# Substitutions in a nanobody against a DUF4265 domain-containing protein

The target was a DUF4265 domain-containing protein from Caldilineae.

Target sequence: MSANAPENVHFKLTDDLWEAMAPLEGAAVTSLVIWDSSLVDESLEGPITDETRVYVDFELYLEDHILLELYGAAVLPDENSEALVGLDAIGEALSALAAEGAVIQEICADQEEGMVLVLTSESGASLFVAVTAWLQTTWDTLPEDEL

Starting nanobody, numbered sequentially: QVQLVESGGGLVQAGDSLRLSCAASGRTFSGIYMGWFRQALGKEREFVAVINWSGGDTYYTDSVKGRFTISRDNAKNTVYLQMNSLKPEDTAVYYCARDGGWVITPDGIRPLFGYWGQGTQVTVSS

Predicted starting complex, target first:
């Protein structure tokens, strides 16, 4: 996985882009990988550790071989809450969601037109993913089938 | 920004011990998982050992269990591989690695190693 974001990423969820992405609502998440953030540099105020990180990059492997790459994403347990801090907290929340089958419930824009994904599970638990930038592409191979 | 520097390799005889060190530095120098891999001439790189942040969980490939011990000194940002009872088949370049990505599973996260050192040679003569 590259440490740098592709040059053609989206930063704003315009009405036209939302209409193009809206069919992804309801899509099942087949696999999910997070990476050190390539786009958001949290280190300006001091060292960033696994215990202090807020932003990660996502690879969201969706059904029908669709891949959403999210860059500089923060994970919130509630729409108006603070973002989770630390890899353990982020990983635990995402693992709990994955255990029950995650789907994209909603794709919406925040006040700055940034994308927010609402991920939900069969039990109705939700996580909000606030995204700095993203790109839709395709996947051929799932990460858990490697090694 | 992340740098991993291995040291402690060398030429030894079968039955000897060596201790490898890996010093980590850079912006994100603390990871959940650090590990050791090795690559013998003409072979694919293989997993040797991994340790998590707390140092409580370690995992080893079968061929080194009971002989090798991975440990971590978080104050020094250093991971170690104590290699005892070395055999000629342990001859390889040993690489330190740190996670940079994580597969999300229902049981937790599984590391994807994204940062690698330059390697240190270990040669075990019979």
């Amino acid at each position: 996985m590259s440490a740098n974001a592709p040059e053609n990423v989206h930063f704003k969820l315009t009405d036209d882009l939302w209409e193009a992405m809206a069919p992804l609502e309801g899509a099942a998440v087949t696999s999910l990988v997070i990476w050190d953030s390539s786009l958001v540099d949290e280190s300006l105020e001091g060292p960033i550790t696994d215990e202090t990180r807020v932003y990660v990059d996502f690879e969201l492997y969706l059904e029908d071989h669709i891949l959403l790459e999210l860059y500089g994403a923060a994970v919130l347990p509630d729409e108006n809450s603070e973002a989770l801090v630390g890899l353990d907290a982020i990983g635990e929340a995402l693992s709990a969601l994955a255990a029950e089958g995650a789907v994209i419930q909603e794709i919406c824009a925040d006040q700055e037109e940034g994308m927010v994904l609402v991920l939900t599970s069969e039990s109705g638990a939700s996580l909000f993913v606030a995204v700095t930038a993203w790109l839709q592409t395709t996947w051929d191979t799932l990460p858990e089938d490697e090694l | 920004q992340v740098q991993l520097v291995e040291s402690g390799g060398g030429l030894v005889q079968a039955g000897d011990s060596l201790r490898l060190s890996c010093a980590a530095s850079g912006r994100t120098f603390s990871g959940i998982y650090m590990g050791w891999f090795r690559q013998a001439l003409g072979k694919e790189r293989e997993f040797v050992a991994v340790i998590n942040w707390s140092g409580g969980d370690t995992y080893y490939t079968d061929s080194v269990k009971g002989r090798f011990t991975i440990s971590r000194d978080n104050a020094k940002n250093t991971v170690y591989l104590q290699m005892n009872s070395l055999k000629p088949e342990d001859t390889a370049v040993y690489y330190c690695a740190r996670d940079g990505g994580w597969v999300i599973t229902p049981d937790g996260i599984r590391p994807l190693f994204g940062y690698w050192g330059q390697g240190t040679q270990v040669t075990v003569s019979s």

All structures and binding effects described here, however plausible, were computed rather than measured.

## Histidine in place of Ser30, threonine in place of Gly100, phenylalanine in place of Val103

Introducing these substitutions brought a decline in predicted binding, and the starting design remained the current lead. In CDR3, Phe103 rested against target Pro143 and Glu144, which valine had only grazed. However, the pose shifted, binder positions 100 and 115 lost their hydrogen bonds to target Asp36, and His30 in CDR1 found no stable partner.

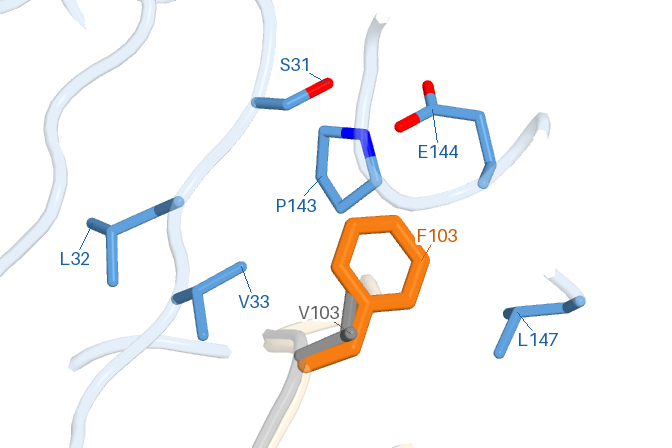
Phenylalanine (orange) in place of Val103 (gray), with target residues including Pro143 and Glu144 in blue. Throughout, dashed lines are the polar contacts of just the one model drawn; the description keeps to bonds found in a majority of the models.

## Lysine in place of Ile32, asparagine in place of Tyr115

The binder was modified through this pair, and its predicted affinity fell sharply. Ile32 in CDR1 had brushed target Asp50, Leu87 and Asp88, while Tyr115 in CDR3 had packed against and hydrogen-bonded to target Asp36. The mutant could not be placed reliably, leaving the cause unresolved.

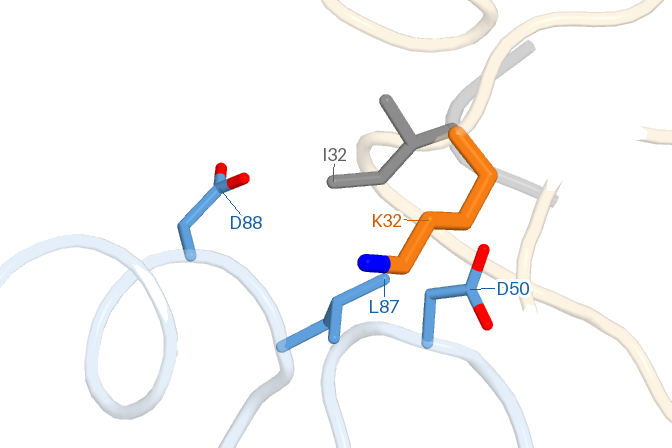
Lysine in place of Ile32, overlaid on the earlier pose beside target Asp50, Leu87 and Asp88.

## Aspartate in place of Trp102

Once this substitution was made, the modelled interaction was severely undermined. Trp102 in CDR3 had paired its backbone with target Ile34 and laid its ring against target Ile34, Trp35 and Leu87. No dependable pose emerged with aspartate, probably because a small, charged side chain suited this hydrophobic patch poorly.

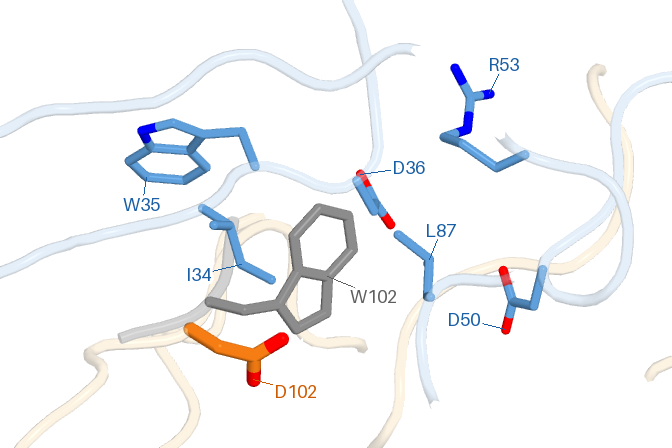
Aspartate in place of Trp102, near target Ile34, Trp35 and Leu87.

## Serine in place of Ile32

The binder received serine in place of Ile32, and enhanced predicted binding followed. Where isoleucine had made only glancing contacts, serine hydrogen-bonded to target Asp50 through both backbone and side chain. A small hydroxyl-bearing residue apparently suited this acidic surface, and the mutant became the current lead.

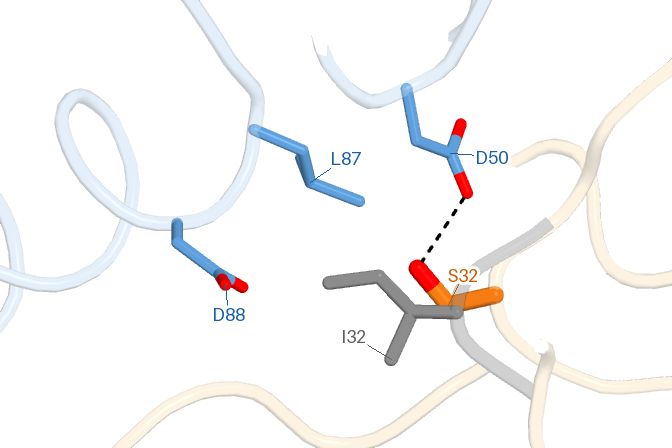
Serine in place of Ile32, with target Asp50, Leu87 and Asp88.

## Arginine in place of Gly31, isoleucine in place of Gly101

For this mutant, the computed verdict was a greatly impaired binder. Gly31 in CDR1 had lightly touched target Asp50, and Gly101 in CDR3 had skimmed target Ile34 and Trp35. No credible pose was found; either site may have needed glycine's small size or backbone freedom.

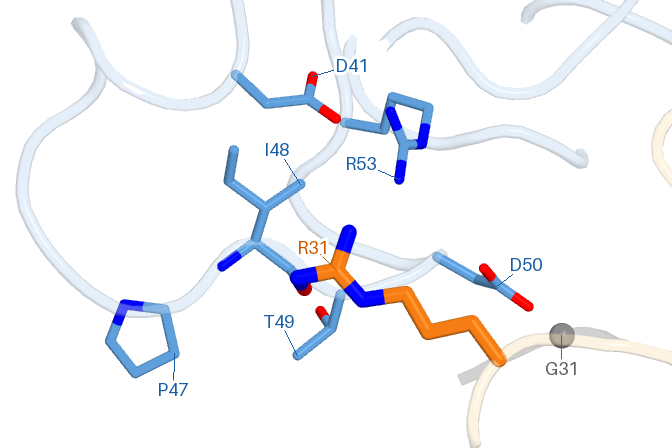
Arginine in place of Gly31, near target Ile48, Asp50 and Arg53.

## Asparagine in place of Thr105

Introducing asparagine in place of Thr105 gave essentially no shift in predicted binding, and it was not retained. Both CDR3 residues hydrogen-bonded to target Ser95 through the backbone, which plausibly explained the tolerance for this exchange of neutral polar side chains.

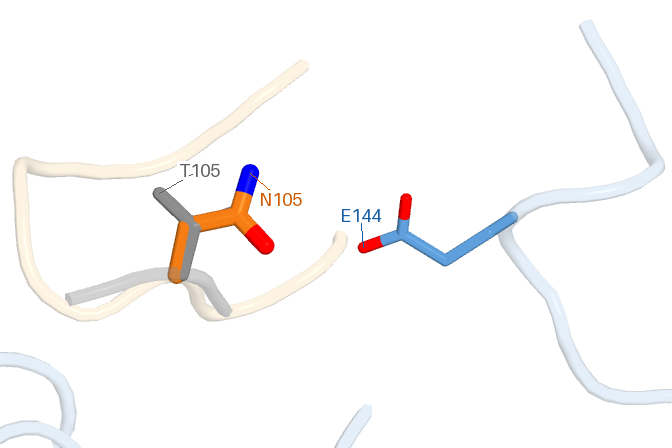
Asparagine in place of Thr105, with target Glu144.

## Phenylalanine in place of Trp102

With the binder modified through this substitution, predicted affinity fell. Phenylalanine kept the backbone bond and packing with target Ile34 but lost the packing against target Trp35 and Leu87. The pose shifted, and closer contacts by binder Val103 and Leu112 apparently did not compensate.

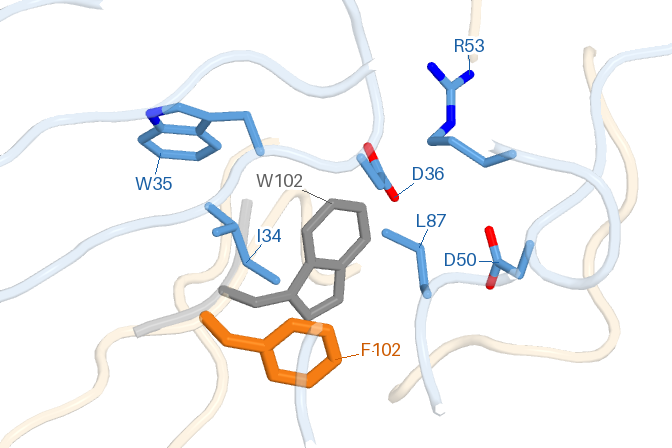
Phenylalanine in place of Trp102, near target Ile34, Trp35 and Leu87.

## Asparagine in place of Gly31, methionine in place of Gly101

Once these substitutions were made, the predicted interaction was greatly weakened. The glycines' light contacts again gave way to an unreliable pose. A second failure with different side chains suggested that at least one glycine mattered, without showing which.

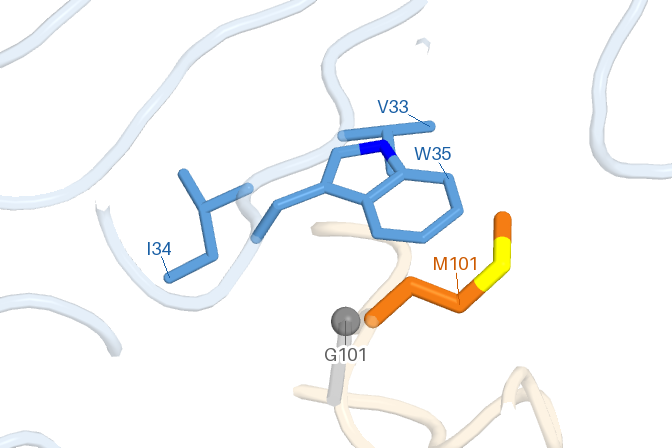
Methionine in place of Gly101, beside target Val33, Ile34 and Trp35.

## Arginine in place of Val103, proline in place of Ile109

The binder was changed at these CDR3 sites, and predicted binding was enhanced. Unlike the loosely engaged valine, Arg103 lay against target Val33 and Pro143 and formed a salt bridge with Asp145 in the target's acidic tail. Pro109 kept contact with target Gly91 but gave up target Leu87, and binder Gly108 lost its bond to target Ser95. Charge pairing plausibly helped, although neither substitution was tested alone. Both entered the current lead.

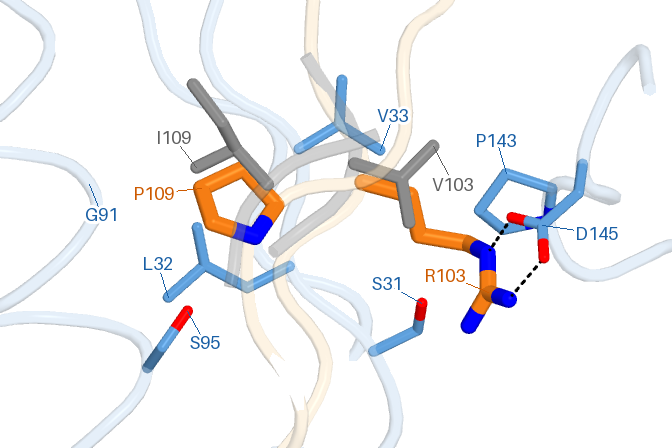
Arginine in place of Val103 and proline in place of Ile109, with target Val33, Gly91, Pro143 and Asp145.

## Tyrosine in place of Trp102, threonine in place of Leu112

The predicted verdict on this mutant was a much poorer binder. Trp102 and Leu112 in CDR3 had both leaned on target Trp35, with Leu112 also meeting target Val33 and Glu146. No trustworthy pose remained, perhaps because hydrophobic cover of that target strand was reduced.

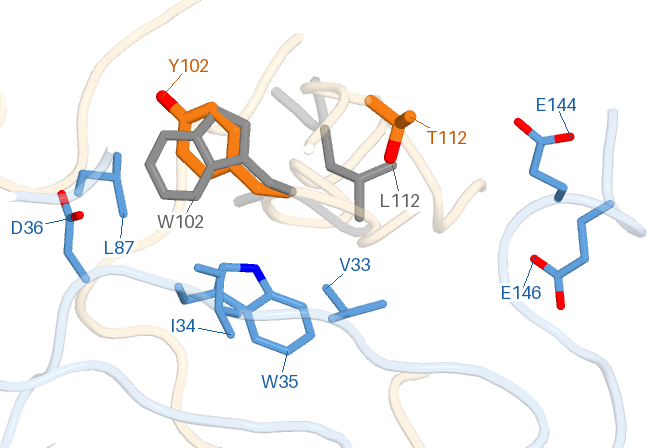
Tyrosine in place of Trp102 and threonine in place of Leu112, near target Val33, Trp35 and Leu87.

## Asparagine in place of Asp99, arginine in place of Gly100, tyrosine in place of Trp102

Introducing these CDR3 substitutions improved predicted binding, and all were carried forward. Arg100 kept the backbone bond to target Asp36 and added packing against target Trp35. Tyr102 left target Trp35 and Asp36, retained target Ile34 and Leu87, and hydrogen-bonded to target Asp88, as binder Ser32 now did too. Asn99 removed a negative charge facing an acidic target but only grazed target Leu87.

Tyrosine was therefore acceptable in this setting. The preceding failure may have reflected the loss of Leu112 or the absence of these accompanying substitutions.

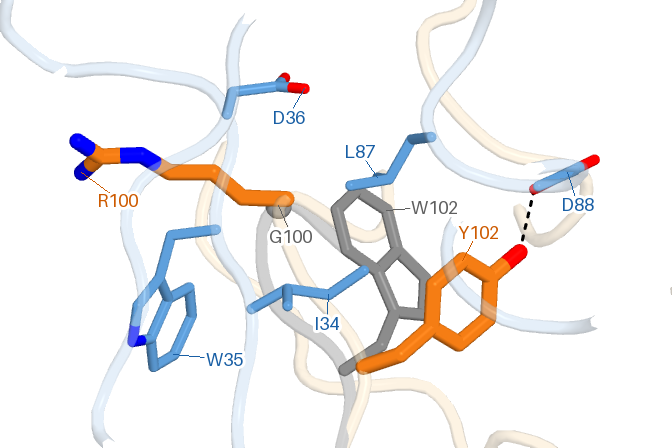
Tyrosine in place of Trp102 and arginine in place of Gly100, with target Trp35, Asp36 and Asp88.

## Serine in place of Phe29, serine in place of Gly55

Through these substitutions the binder's predicted affinity rose, and both joined the current lead. Phe29 in CDR1 had scarcely reached target Asp50, whereas Ser29 made a backbone hydrogen bond to it and also bonded to target Asp36. Position 55 in CDR2 had no persistent contact before or after. The new bonds offered a likely explanation, though their effect was not isolated.

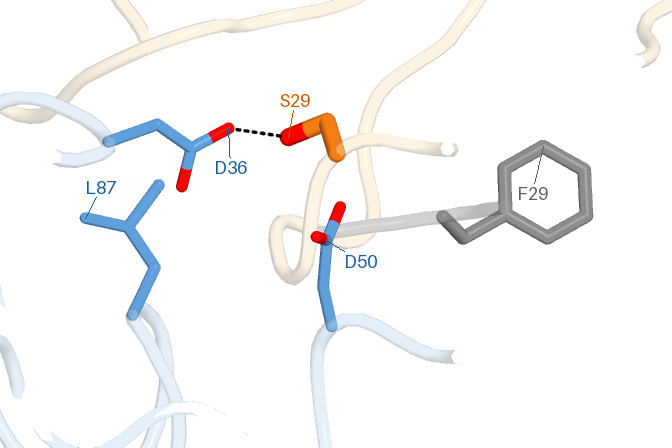
Serine in place of Phe29, with target Asp36, Asp50 and Leu87.

## Threonine in place of Pro106

Once this CDR3 substitution was made, the modelled interaction stayed about level with that of the current lead, which was kept. Proline had rested on Ala98 and Ala99 of a target helix; threonine held only the latter, at little apparent cost.

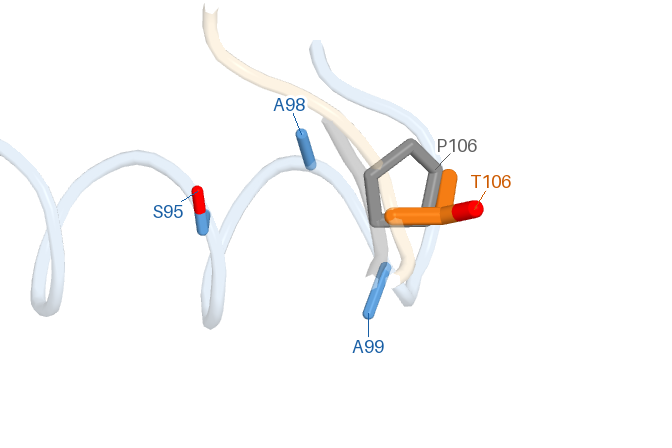
Threonine in place of Pro106, beside target Ser95, Ala98 and Ala99.

## Phenylalanine in place of Ser29, glycine in place of Arg100, isoleucine in place of Pro109

The binder was returned to its starting residues at these sites, and impaired predicted binding followed. Position 29 lost its bonds to target Asp36 and Asp50, and position 100 its packing against target Trp35. Ile109 exchanged target Glu92 for Ser95, to which binder Thr105 no longer bonded. Any of these losses could have contributed.

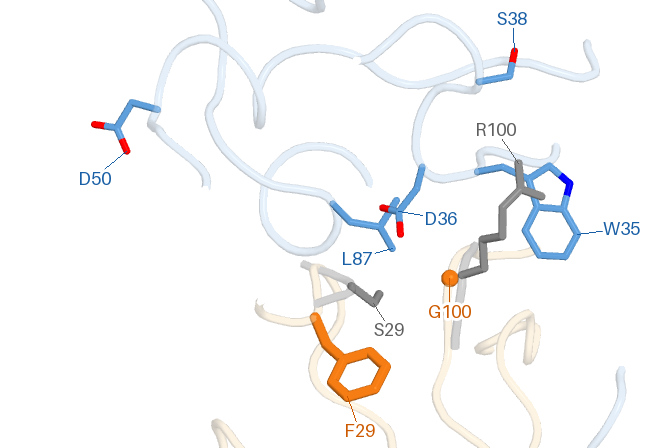
Glycine in place of Arg100 and phenylalanine in place of Ser29, with target Trp35, Asp36 and Asp50.

## Leucine in place of Thr28, aspartate in place of Thr105, phenylalanine in place of Gly108

The computed verdict here was a severely impaired binder. Leu28, like threonine, only brushed target Asp50, and Phe108 found no lasting partner. Asp105 bonded to target Ser31 instead of Ser95, the pose moved, and binder Ser32 and Tyr102 lost their bonds to target Asp88. Added negative charge may have been unfavorable, but its effect could not be separated.

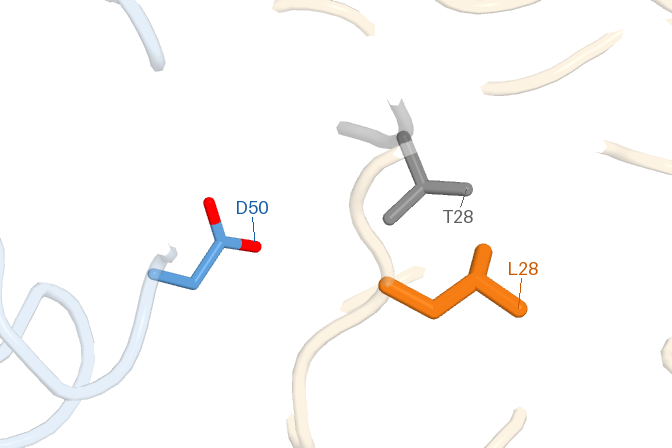
Leucine in place of Thr28 near target Asp50, with the earlier binder overlaid on the new pose.

## Glycine in place of Arg100, valine in place of Arg103

Introducing these reversions produced a large decline in predicted binding. The backbone bond to target Asp36 survived, but the arginines' packing and the salt bridge to target Asp145 disappeared. Binder Phe47 and Val50 also lost their hold on target Leu147. Together, the arginines appeared to supply both contact surface and complementary charge.

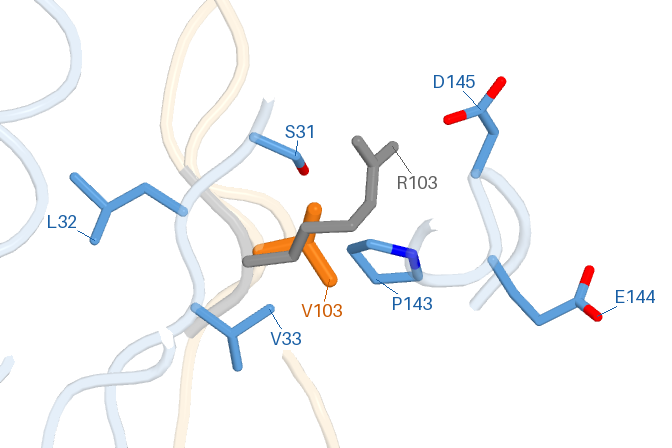
Valine in place of Arg103, near target Val33, Pro143 and Asp145.

## Final design and target preferences

The best design was the mutant that introduced Ser29 and Ser55, which also carried Ser32, Asn99, Arg100, Tyr102, Arg103 and Pro109. It was predicted to bind far better than the starting nanobody, with a confidently modelled interface.

Final sequence: QVQLVESGGGLVQAGDSLRLSCAASGRTSSGSYMGWFRQALGKEREFVAVINWSSGDTYYTDSVKGRFTISRDNAKNTVYLQMNSLKPEDTAVYYCARNRGYRITPDGPRPLFGYWGQGTQVTVSS

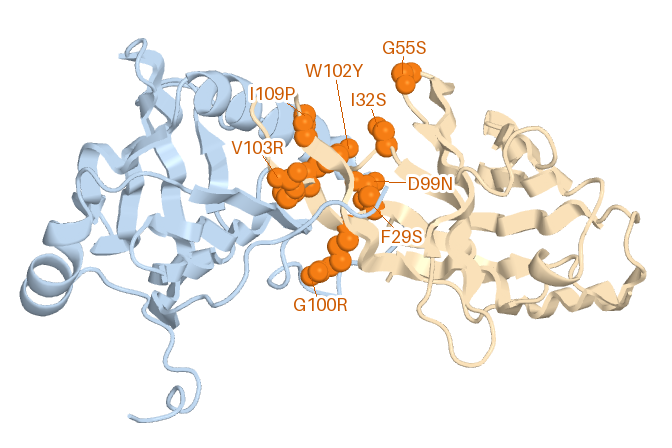
The final complex, with the target pale blue, the binder pale orange and substituted side chains as orange spheres.

The predictions favored a CDR3 whose backbone at positions 100, 102 and 104 paired with Asp36, Ile34 and Leu32 of the target strand, supported by hydrophobic binder residues Ile104 and Leu112. They favored tryptophan or, alongside Asn99 and Arg100, tyrosine at 102, and long, positive side chains at 100 and 103 to reach target Trp35 and the acidic tail. Small hydroxyl-bearing residues at binder positions 29 and 32 suited target Asp36, Asp50 and Asp88, while binder Tyr115 also held target Asp36.

Binder positions 105 and 106 tolerated the neutral polar replacements tried. The predictions disfavored aspartate or phenylalanine at 102 and joint replacement of Gly31 and Gly101. Mutants lacking Leu112 or Tyr115, or carrying Asp105, also fared poorly, although each bore other substitutions as well.